Substitutions in a minibinder against a YkgJ family protein

The target is a YkgJ family cysteine cluster protein from Desulfogranum, possibly a single domain of it.

Target sequence: MVKKTSCDRCGACCLQGGAALHTQDLHLIQEKKLKYEDLVTVRQGELAFQPMASEAGPVAHEFLKLQGKPGSWSCKFYDEDFLRCSIYQDRPLACRVLECTAPEALLTITGKNLITRFDCIDDADPLLPLIREHDTSCPCPDLSAVSSQLDENGADKALLQSLEATVNLDLRYRTLANRKFQLPVASELFYFGRPLFQLLAPLGIAATQQEEELVLSFKHRGSR

Starting binder sequence: MVFEVRVRSKKELSEDEEREFLRNLKDILRIYLFFRGGLNVEVEIDEDEGEVVFEADLDEDELKELVENVQGLFPGVKIRARRIQ

The two are predicted to dock like this:
Amino acid sequence: MVKKTSCDRCGACCLQGGAALHTQDLHLIQEKKLKYEDLVTVRQGELAFQPMASEAGPVAHEFLKLQGKPGSWSCKFYDEDFLRCSIYQDRPLACRVLECTAPEALLTITGKNLITRFDCIDDADPLLPLIREHDTSCPCPDLSAVSSQLDENGADKALLQSLEATVNLDLRYRTLANRKFQLPVASELFYFGRPLFQLLAPLGIAATQQEEELVLSFKHRGSR
Amino acid sequence: MVFEVRVRSKKELSEDEEREFLRNLKDILRIYLFFRGGLNVEVEIDEDEGEVVFEADLDEDELKELVENVQGLFPGVKIRARRIQ
């Protein structure tokens, strides 16, 4: 019966990933309390866990969330050594409404009124034309459908060739952004989302550099 | 511990081939190191040695895993590392 109205700062939820951003959080970005290097675009077609879900599901509409630490899903702002959030006073709505033992408030806002990179990027940002071109020419594949097709048919050559083309085009956009605008790799998460070759790896699709391009191959998943 | 990691082609390449090889290697490696390696490091080209070089704060087990993973991504390279701190 006791309702928790504040965070105990134990870090359990922060270690499970950074919060998705809602319309109410836009001011944090506008006021520079959150920078683009703190954010990641989750693209349509990716697989992601909803709060309290036991399985990852397909993302229907892209959205922004807080980045994890490099190489991790843990929220970048949680300091495990000092057991505190470094942005506690300015934490997003999802973090503010979270009640660890009774998550009903969080569940009522989950998936609603999410913002995207396009709600944040200034119309005059010189990267915007490149980002829009990448968005249309390099969509994230429907990873749920790709996974199902691999399970049924294995290493379909046409599927791998199609994915390979998209993976290499994705890398060319990222390379151009880095070379022309000195875009740091952490900002690529905001502007482009996660690189496609990394998104394919959990499905058993390995990438190997041959000459100037990545070549994809399929390896069985699980205990086979 | 801090290791200096250097990556070069297994093949002998012409000057133009080497320049393009190193450029591509740097471009892909910087992305890989961040997203898979958990490393936000500066990746540089050493033109005199014909290598890509970076420094990483890793223990020996982490270094071994990194080298194996980079070798898997780039089968056409040789990788060497030395402790510098």

All structures and changes in binding described here are computed predictions, not measurements.

The first design carries G38W, at a binder loop glycine that grazes target Pro70 and Gly71. As far as predicted binding goes, the substitution is neutral, and the starting sequence remains the parent. Trp38 finds no lasting contact, so its large ring appears to add little to the interface.

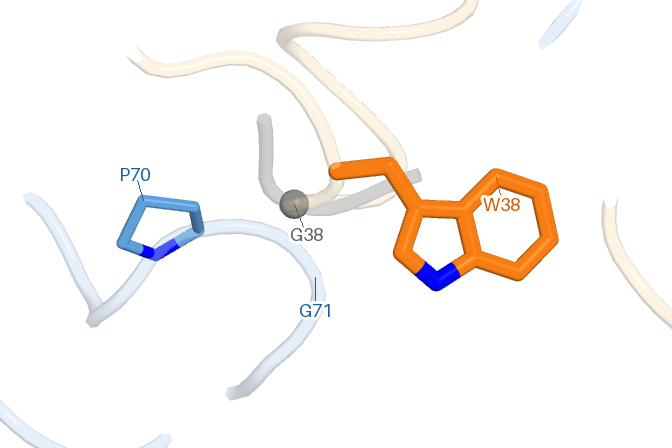
G38W beside target Pro70 and Gly71, with the old side chain in gray, the new one in orange and target residues in blue. These views use one predicted model apiece and draw its polar contacts as dashes; the text goes by what most predictions agree on, which may be fewer bonds.

R30N replaces an arginine in the binder's first helix that forms a salt bridge with target Glu188, lies against Asn178 and hydrogen-bonds to the backbone of Arg174. Grafting it onto the parent greatly loosens the modelled grip on the target. No reliable bound arrangement emerges, plausibly because asparagine has neither the reach nor the charge to pair with Glu188.

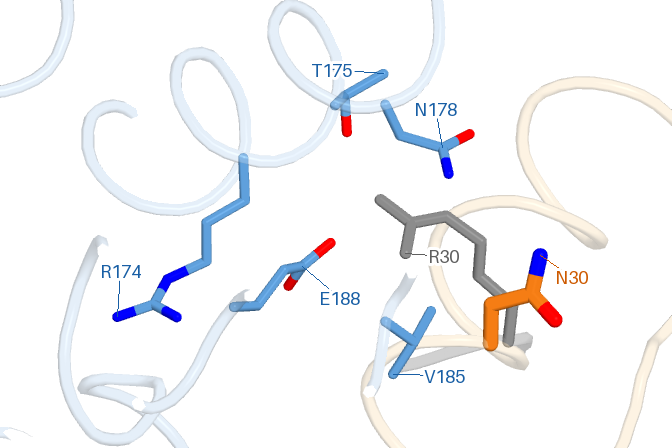
R30N with target Arg174, Asn178 and Glu188.

L73Y changes a leucine in the binder's second helix whose backbone hydrogen-bonds to that of target Gln209. Compared with the parent, this design is predicted to preserve affinity, and it is not carried forward. Tyr73 keeps the backbone bond and settles against target Phe197, Ala207 and Leu214. This hydrophobic patch can apparently hold a ring, although the added contacts bring no clear gain.

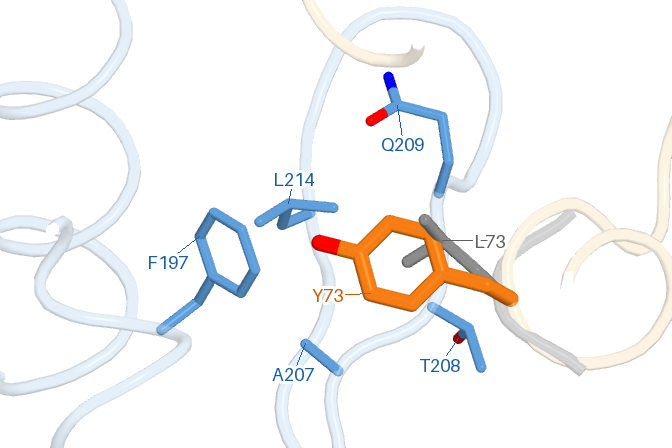
L73Y with target Phe197, Ala207, Gln209 and Leu214.

F34M alters a first-helix phenylalanine that rests on target Pro70, Val185, Ala186 and Leu189. For computed binding, the substitution is neutral, and the parent stands. Met34 retains Val185 and Leu189 and reaches Glu188, while giving up Pro70 and Ala186. A flexible nonpolar chain seems able to cover this surface about as well as a ring.

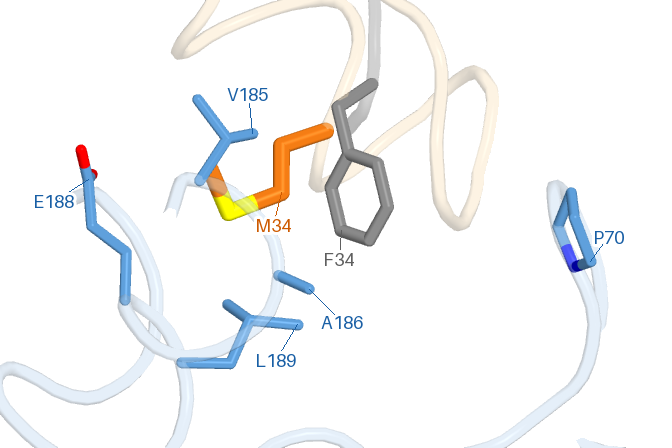
F34M with target Pro70, Val185, Ala186, Glu188 and Leu189.

L39Y falls in a binder loop, where the leucine only brushes target Pro70. Introducing it leaves the predicted grip essentially unchanged, and it is set aside. Tyr39 is just as peripheral, which probably explains the indifference.

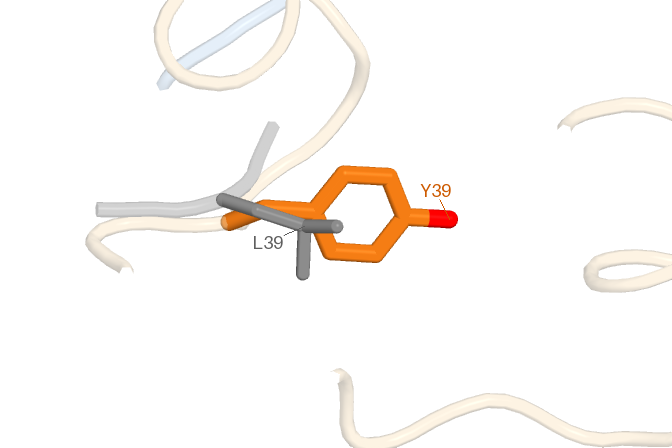
The binder loop around L39Y.

G38A adds a methyl group to the binder glycine at the edge of target Pro70 and Gly71. Relative to the parent, it is predicted to reduce affinity. Ala38 has no persistent target contact, and binder Arg36 leaves target Gln198. That contact also disappears in the neutral G38W design, so the contacts do not explain the decline.

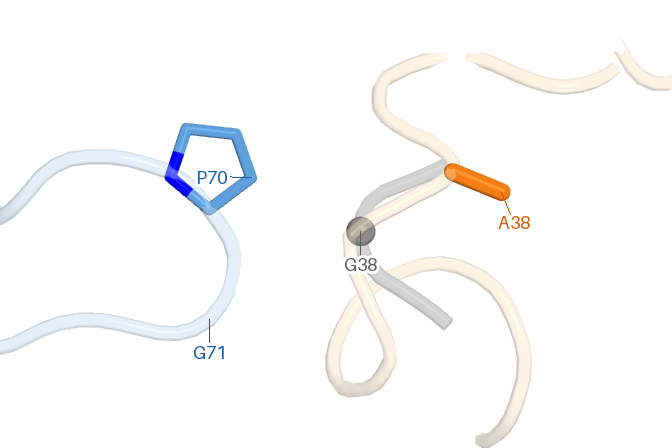
G38A with target Pro70 and Gly71.

R30Q puts glutamine in place of the binder arginine that engages target Arg174, Asn178 and Glu188. Where predicted binding is concerned, it is strongly detrimental. The complex cannot be modelled with confidence. Glutamine is longer than asparagine and can donate hydrogen bonds, but a neutral amide seems a poor substitute for the charged guanidinium group.

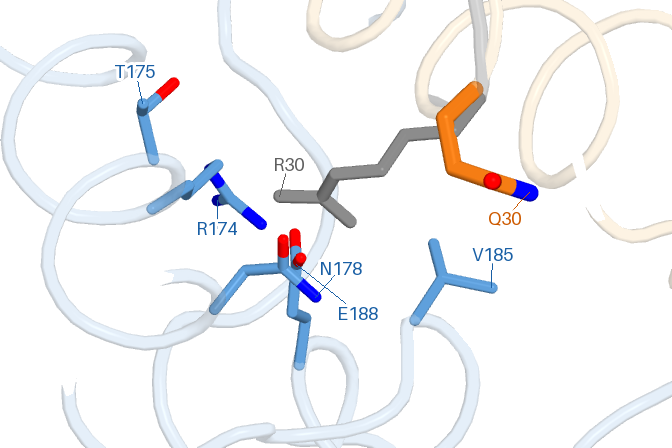
R30Q overlaid on the parent, with target Arg174, Asn178 and Glu188.

R30L places a nonpolar side chain at the same binder position, where arginine lies along target Asn178 and pairs with Glu188. Adding it to the parent sharply weakens the computed hold. Again there is no dependable binding mode. Leucine suits a helix and could supply packing, so the result suggests that packing alone is insufficient here.

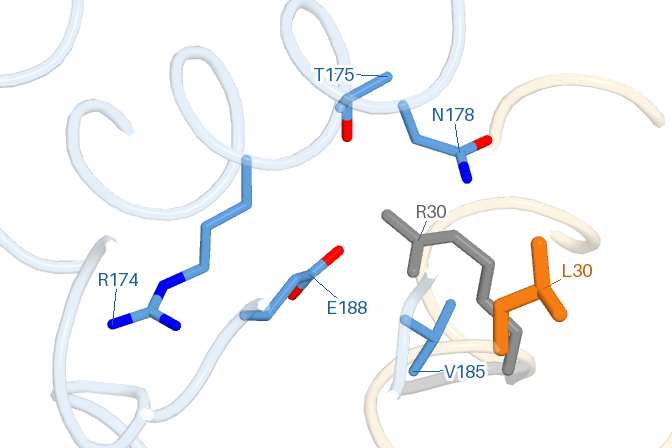
R30L with target Arg174, Asn178 and Glu188.

F35E introduces an acid in the binder's first helix, where phenylalanine contacts target Val185, Leu189, Pro195 and Gln198. Compared with the parent, it is expected to maintain affinity, and it is not adopted. Glu35 loses Val185, keeps the other contacts and forms a salt bridge with target Arg194. The ion pair may offset the loss of aromatic surface.

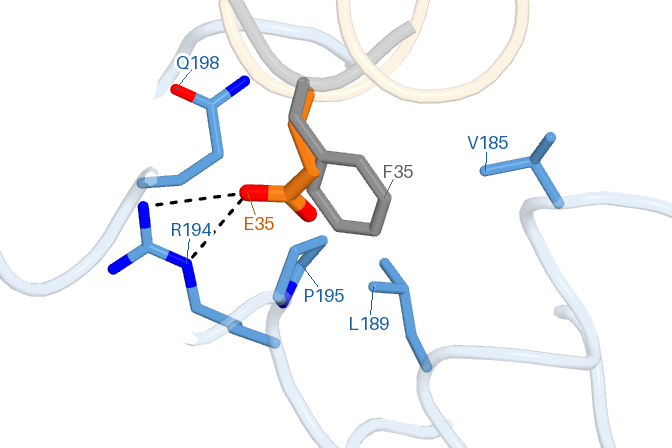
F35E with target Val185, Leu189, Arg194, Pro195 and Gln198.

G38Y returns to the binder glycine that skims target Pro70 and Gly71. In terms of predicted binding, it is highly detrimental. The binder docks differently, and Tyr38 makes no sustained contact. Bulk alone cannot be the reason, since the larger tryptophan is tolerated and the small alanine is not, and the cause remains unresolved.

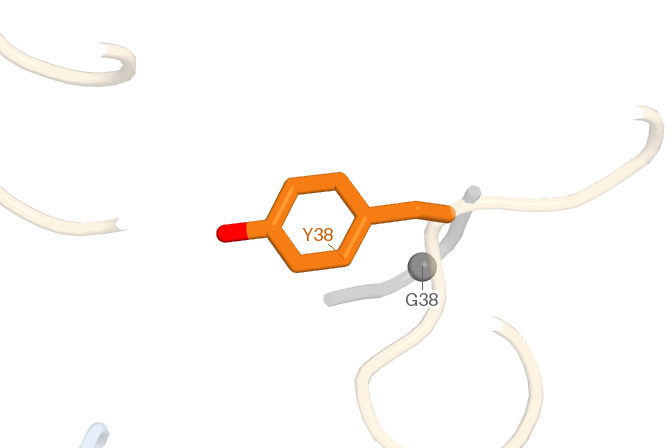
G38Y, with the parent and variant binders superimposed.

R30E reverses the charge of the binder residue that bridges to target Glu188 and contacts Arg174 and Asn178. Placing it in the parent severely loosens the modelled grip. No trustworthy complex results. Glutamate would probably repel Glu188, but the uncharged replacements also fare very poorly, so loss of arginine's interactions is the simplest shared explanation.

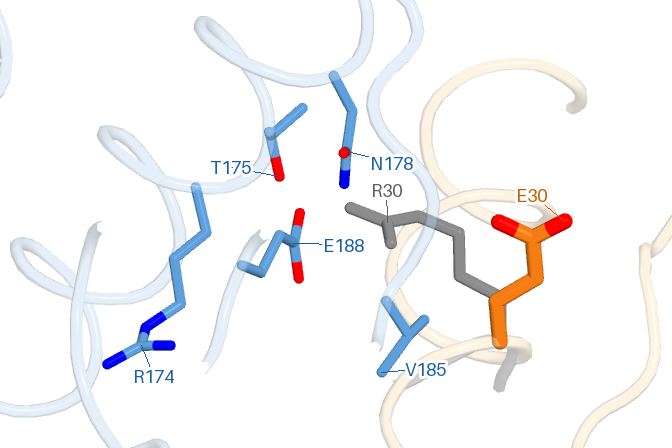
R30E with target Arg174, Asn178 and Glu188.

N69D changes an asparagine in the binder's second helix that has no regular contact with the target. Compared with the parent, it is predicted to enhance affinity, and this design becomes the new parent. Asp69 also stays clear of the target. Binder Tyr32 takes over from Ile31 against target Phe197, and binder Arg36 leaves Gln198. Similar shifts occur in neutral designs, so they do not account for the gain; an indirect effect of the added charge is possible.

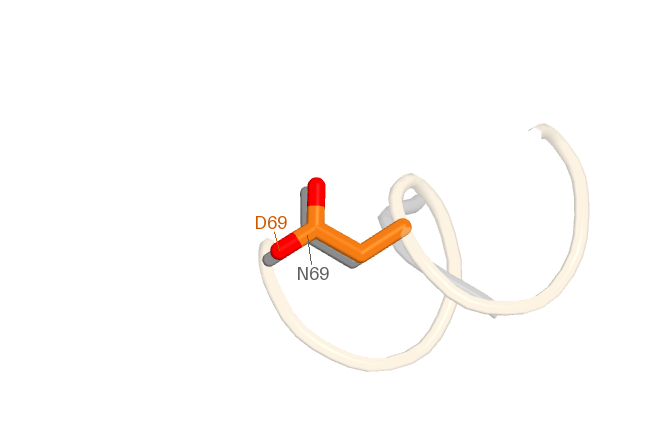
The binder helix around N69D.

D27E lengthens a first-helix aspartate that sits against target Thr175 and forms a salt bridge with Arg179. As far as computed binding goes, it is strongly detrimental. Glu27 keeps both interactions, but binder Arg30 loses its hydrogen bonds to target Arg174 and Asn178, and binder Ile31 moves from Arg174 to Phe197. The extra methylene may disturb how the helix is seated, although these shifts do not establish the cause.

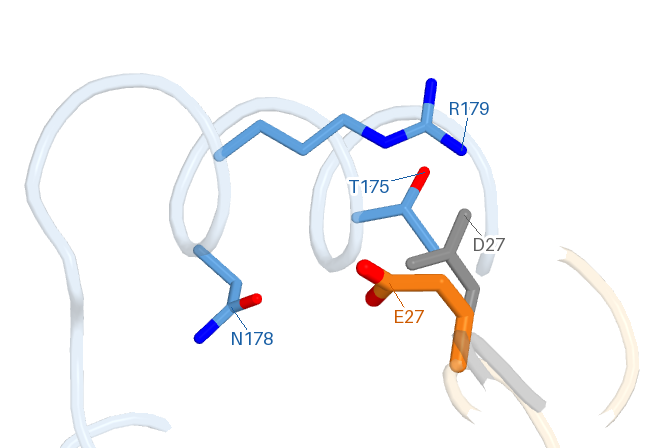
D27E with target Thr175, Asn178 and Arg179.

V7L enlarges a valine in the binder's first strand that does not consistently touch the target. Grafting it onto the parent leaves the expected grip about the same, and it is not retained. Leu7 likewise makes no stable contact, and the accompanying shifts of binder Ile28 and Ile31 appear to matter little.

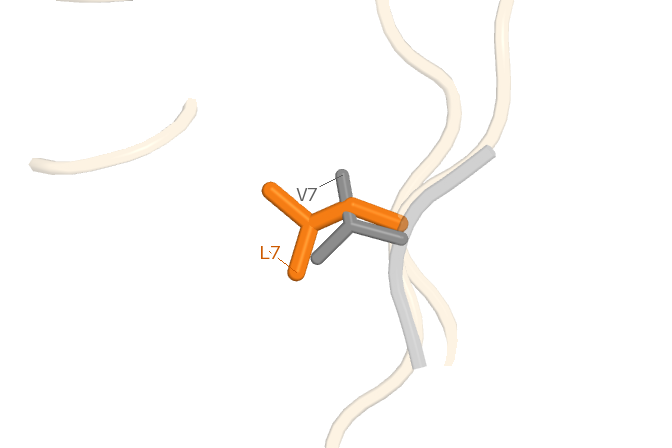
The binder strand around V7L.

L73F replaces the binder leucine that, in the current parent, touches target Ala207 and shares a backbone hydrogen bond with Gln209. Against that parent, it is predicted to raise affinity, and it is carried forward with N69D. Phe73 keeps both interactions and adds packing against target Phe197, Gln209 and Leu214, probably filling the hydrophobic patch more completely. Tyrosine reaches the same patch without benefit, perhaps because its hydroxyl is costly to bury, although it is tested without N69D. Binder Arg30 loses the same hydrogen bonds here as with D27E, so their loss alone is unlikely to explain that design's decline.

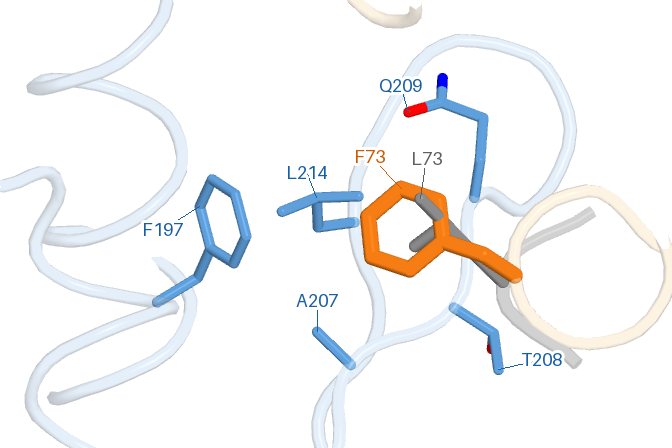
L73F with target Phe197, Ala207, Gln209 and Leu214.

I28L swaps a first-helix isoleucine, in contact with target Leu171, for its isomer. For predicted binding, the substitution is beneficial, and it joins N69D and L73F in the parent. Leu28 keeps Leu171 and extends to target Gln209. Elsewhere, the backbone of binder Phe35 gains a hydrogen bond to target Gln198, and binder Arg36 comes to rest on Phe197. Leucine branches farther from the backbone and is more favorable in helices, which may let this helix sit more snugly.

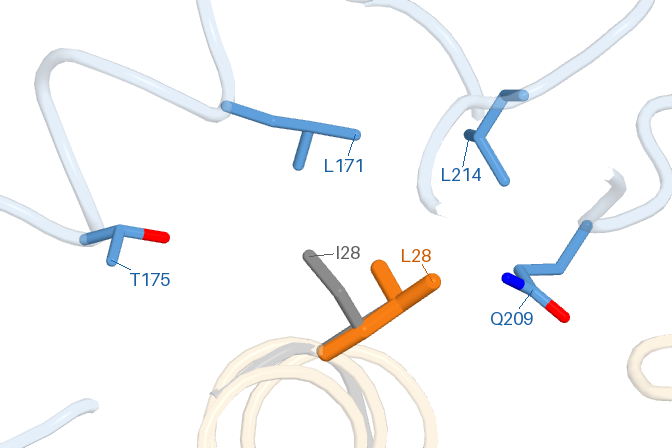
I28L with target Leu171, Thr175, Gln209 and Leu214.

I31A shortens a first-helix isoleucine that lies against target Leu171 and Phe197. Making this change in the parent greatly loosens the modelled grip, and it is not kept. Ala31 has no lasting target contact, and binder Arg36 also loses Phe197. A methyl group probably leaves a gap between these hydrophobic target residues.

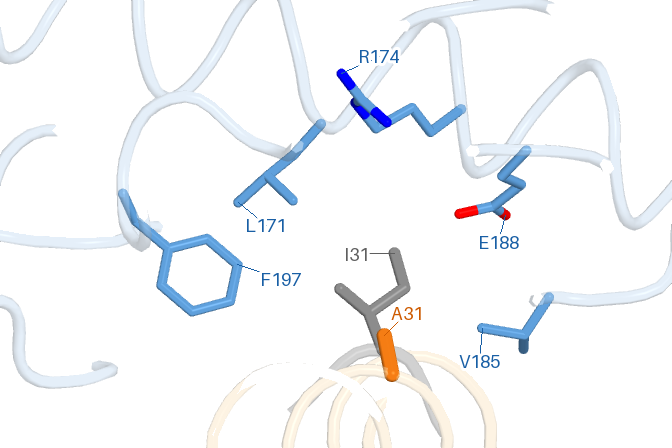
I31A with target Leu171, Arg174 and Phe197.

The best design overall combines I28L, N69D and L73F. Its interface is modelled with confidence, and it is predicted to bind far better than the starting binder.

Final binder sequence: MVFEVRVRSKKELSEDEEREFLRNLKDLLRIYLFFRGGLNVEVEIDEDEGEVVFEADLDEDELKELVEDVQGFFPGVKIRARRIQ

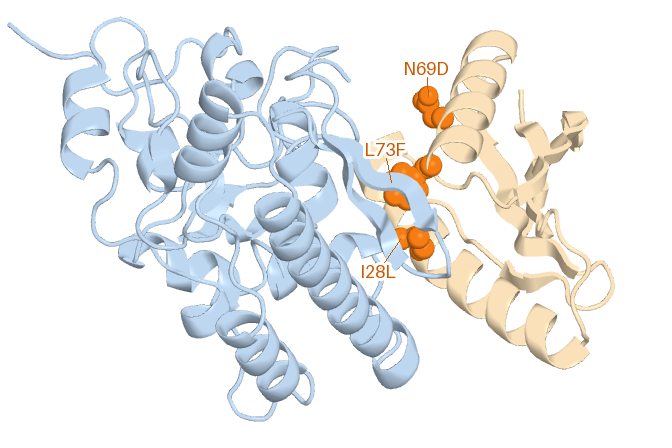
The final complex, with the target in pale blue, the binder in pale orange and the side chains substituted by I28L, N69D and L73F as orange spheres.

For this target, the predictions favor a binder helix that presents two specific charged residues beside a hydrophobic face. Binder position 30 calls for arginine opposite target Glu188, and the amide, nonpolar and acidic replacements tried are all to be avoided. Binder position 27 calls for the short aspartate opposite target Arg179, with even glutamate strongly disfavored.

Target Leu171, Phe197, Ala207 and Leu214 are best met by well-fitting nonpolar side chains on the binder: leucine at 28, isoleucine rather than alanine at 31, and phenylalanine at 73, whose backbone pairs with target Gln209. Binder Phe34 and Phe35 cover target Val185 and Leu189 but are more forgiving, accepting methionine and glutamate, respectively. Away from the main contacts, the predictions favor aspartate at binder position 69 and retaining glycine at 38, where alanine and especially tyrosine are disfavored, although the contacts explain neither preference.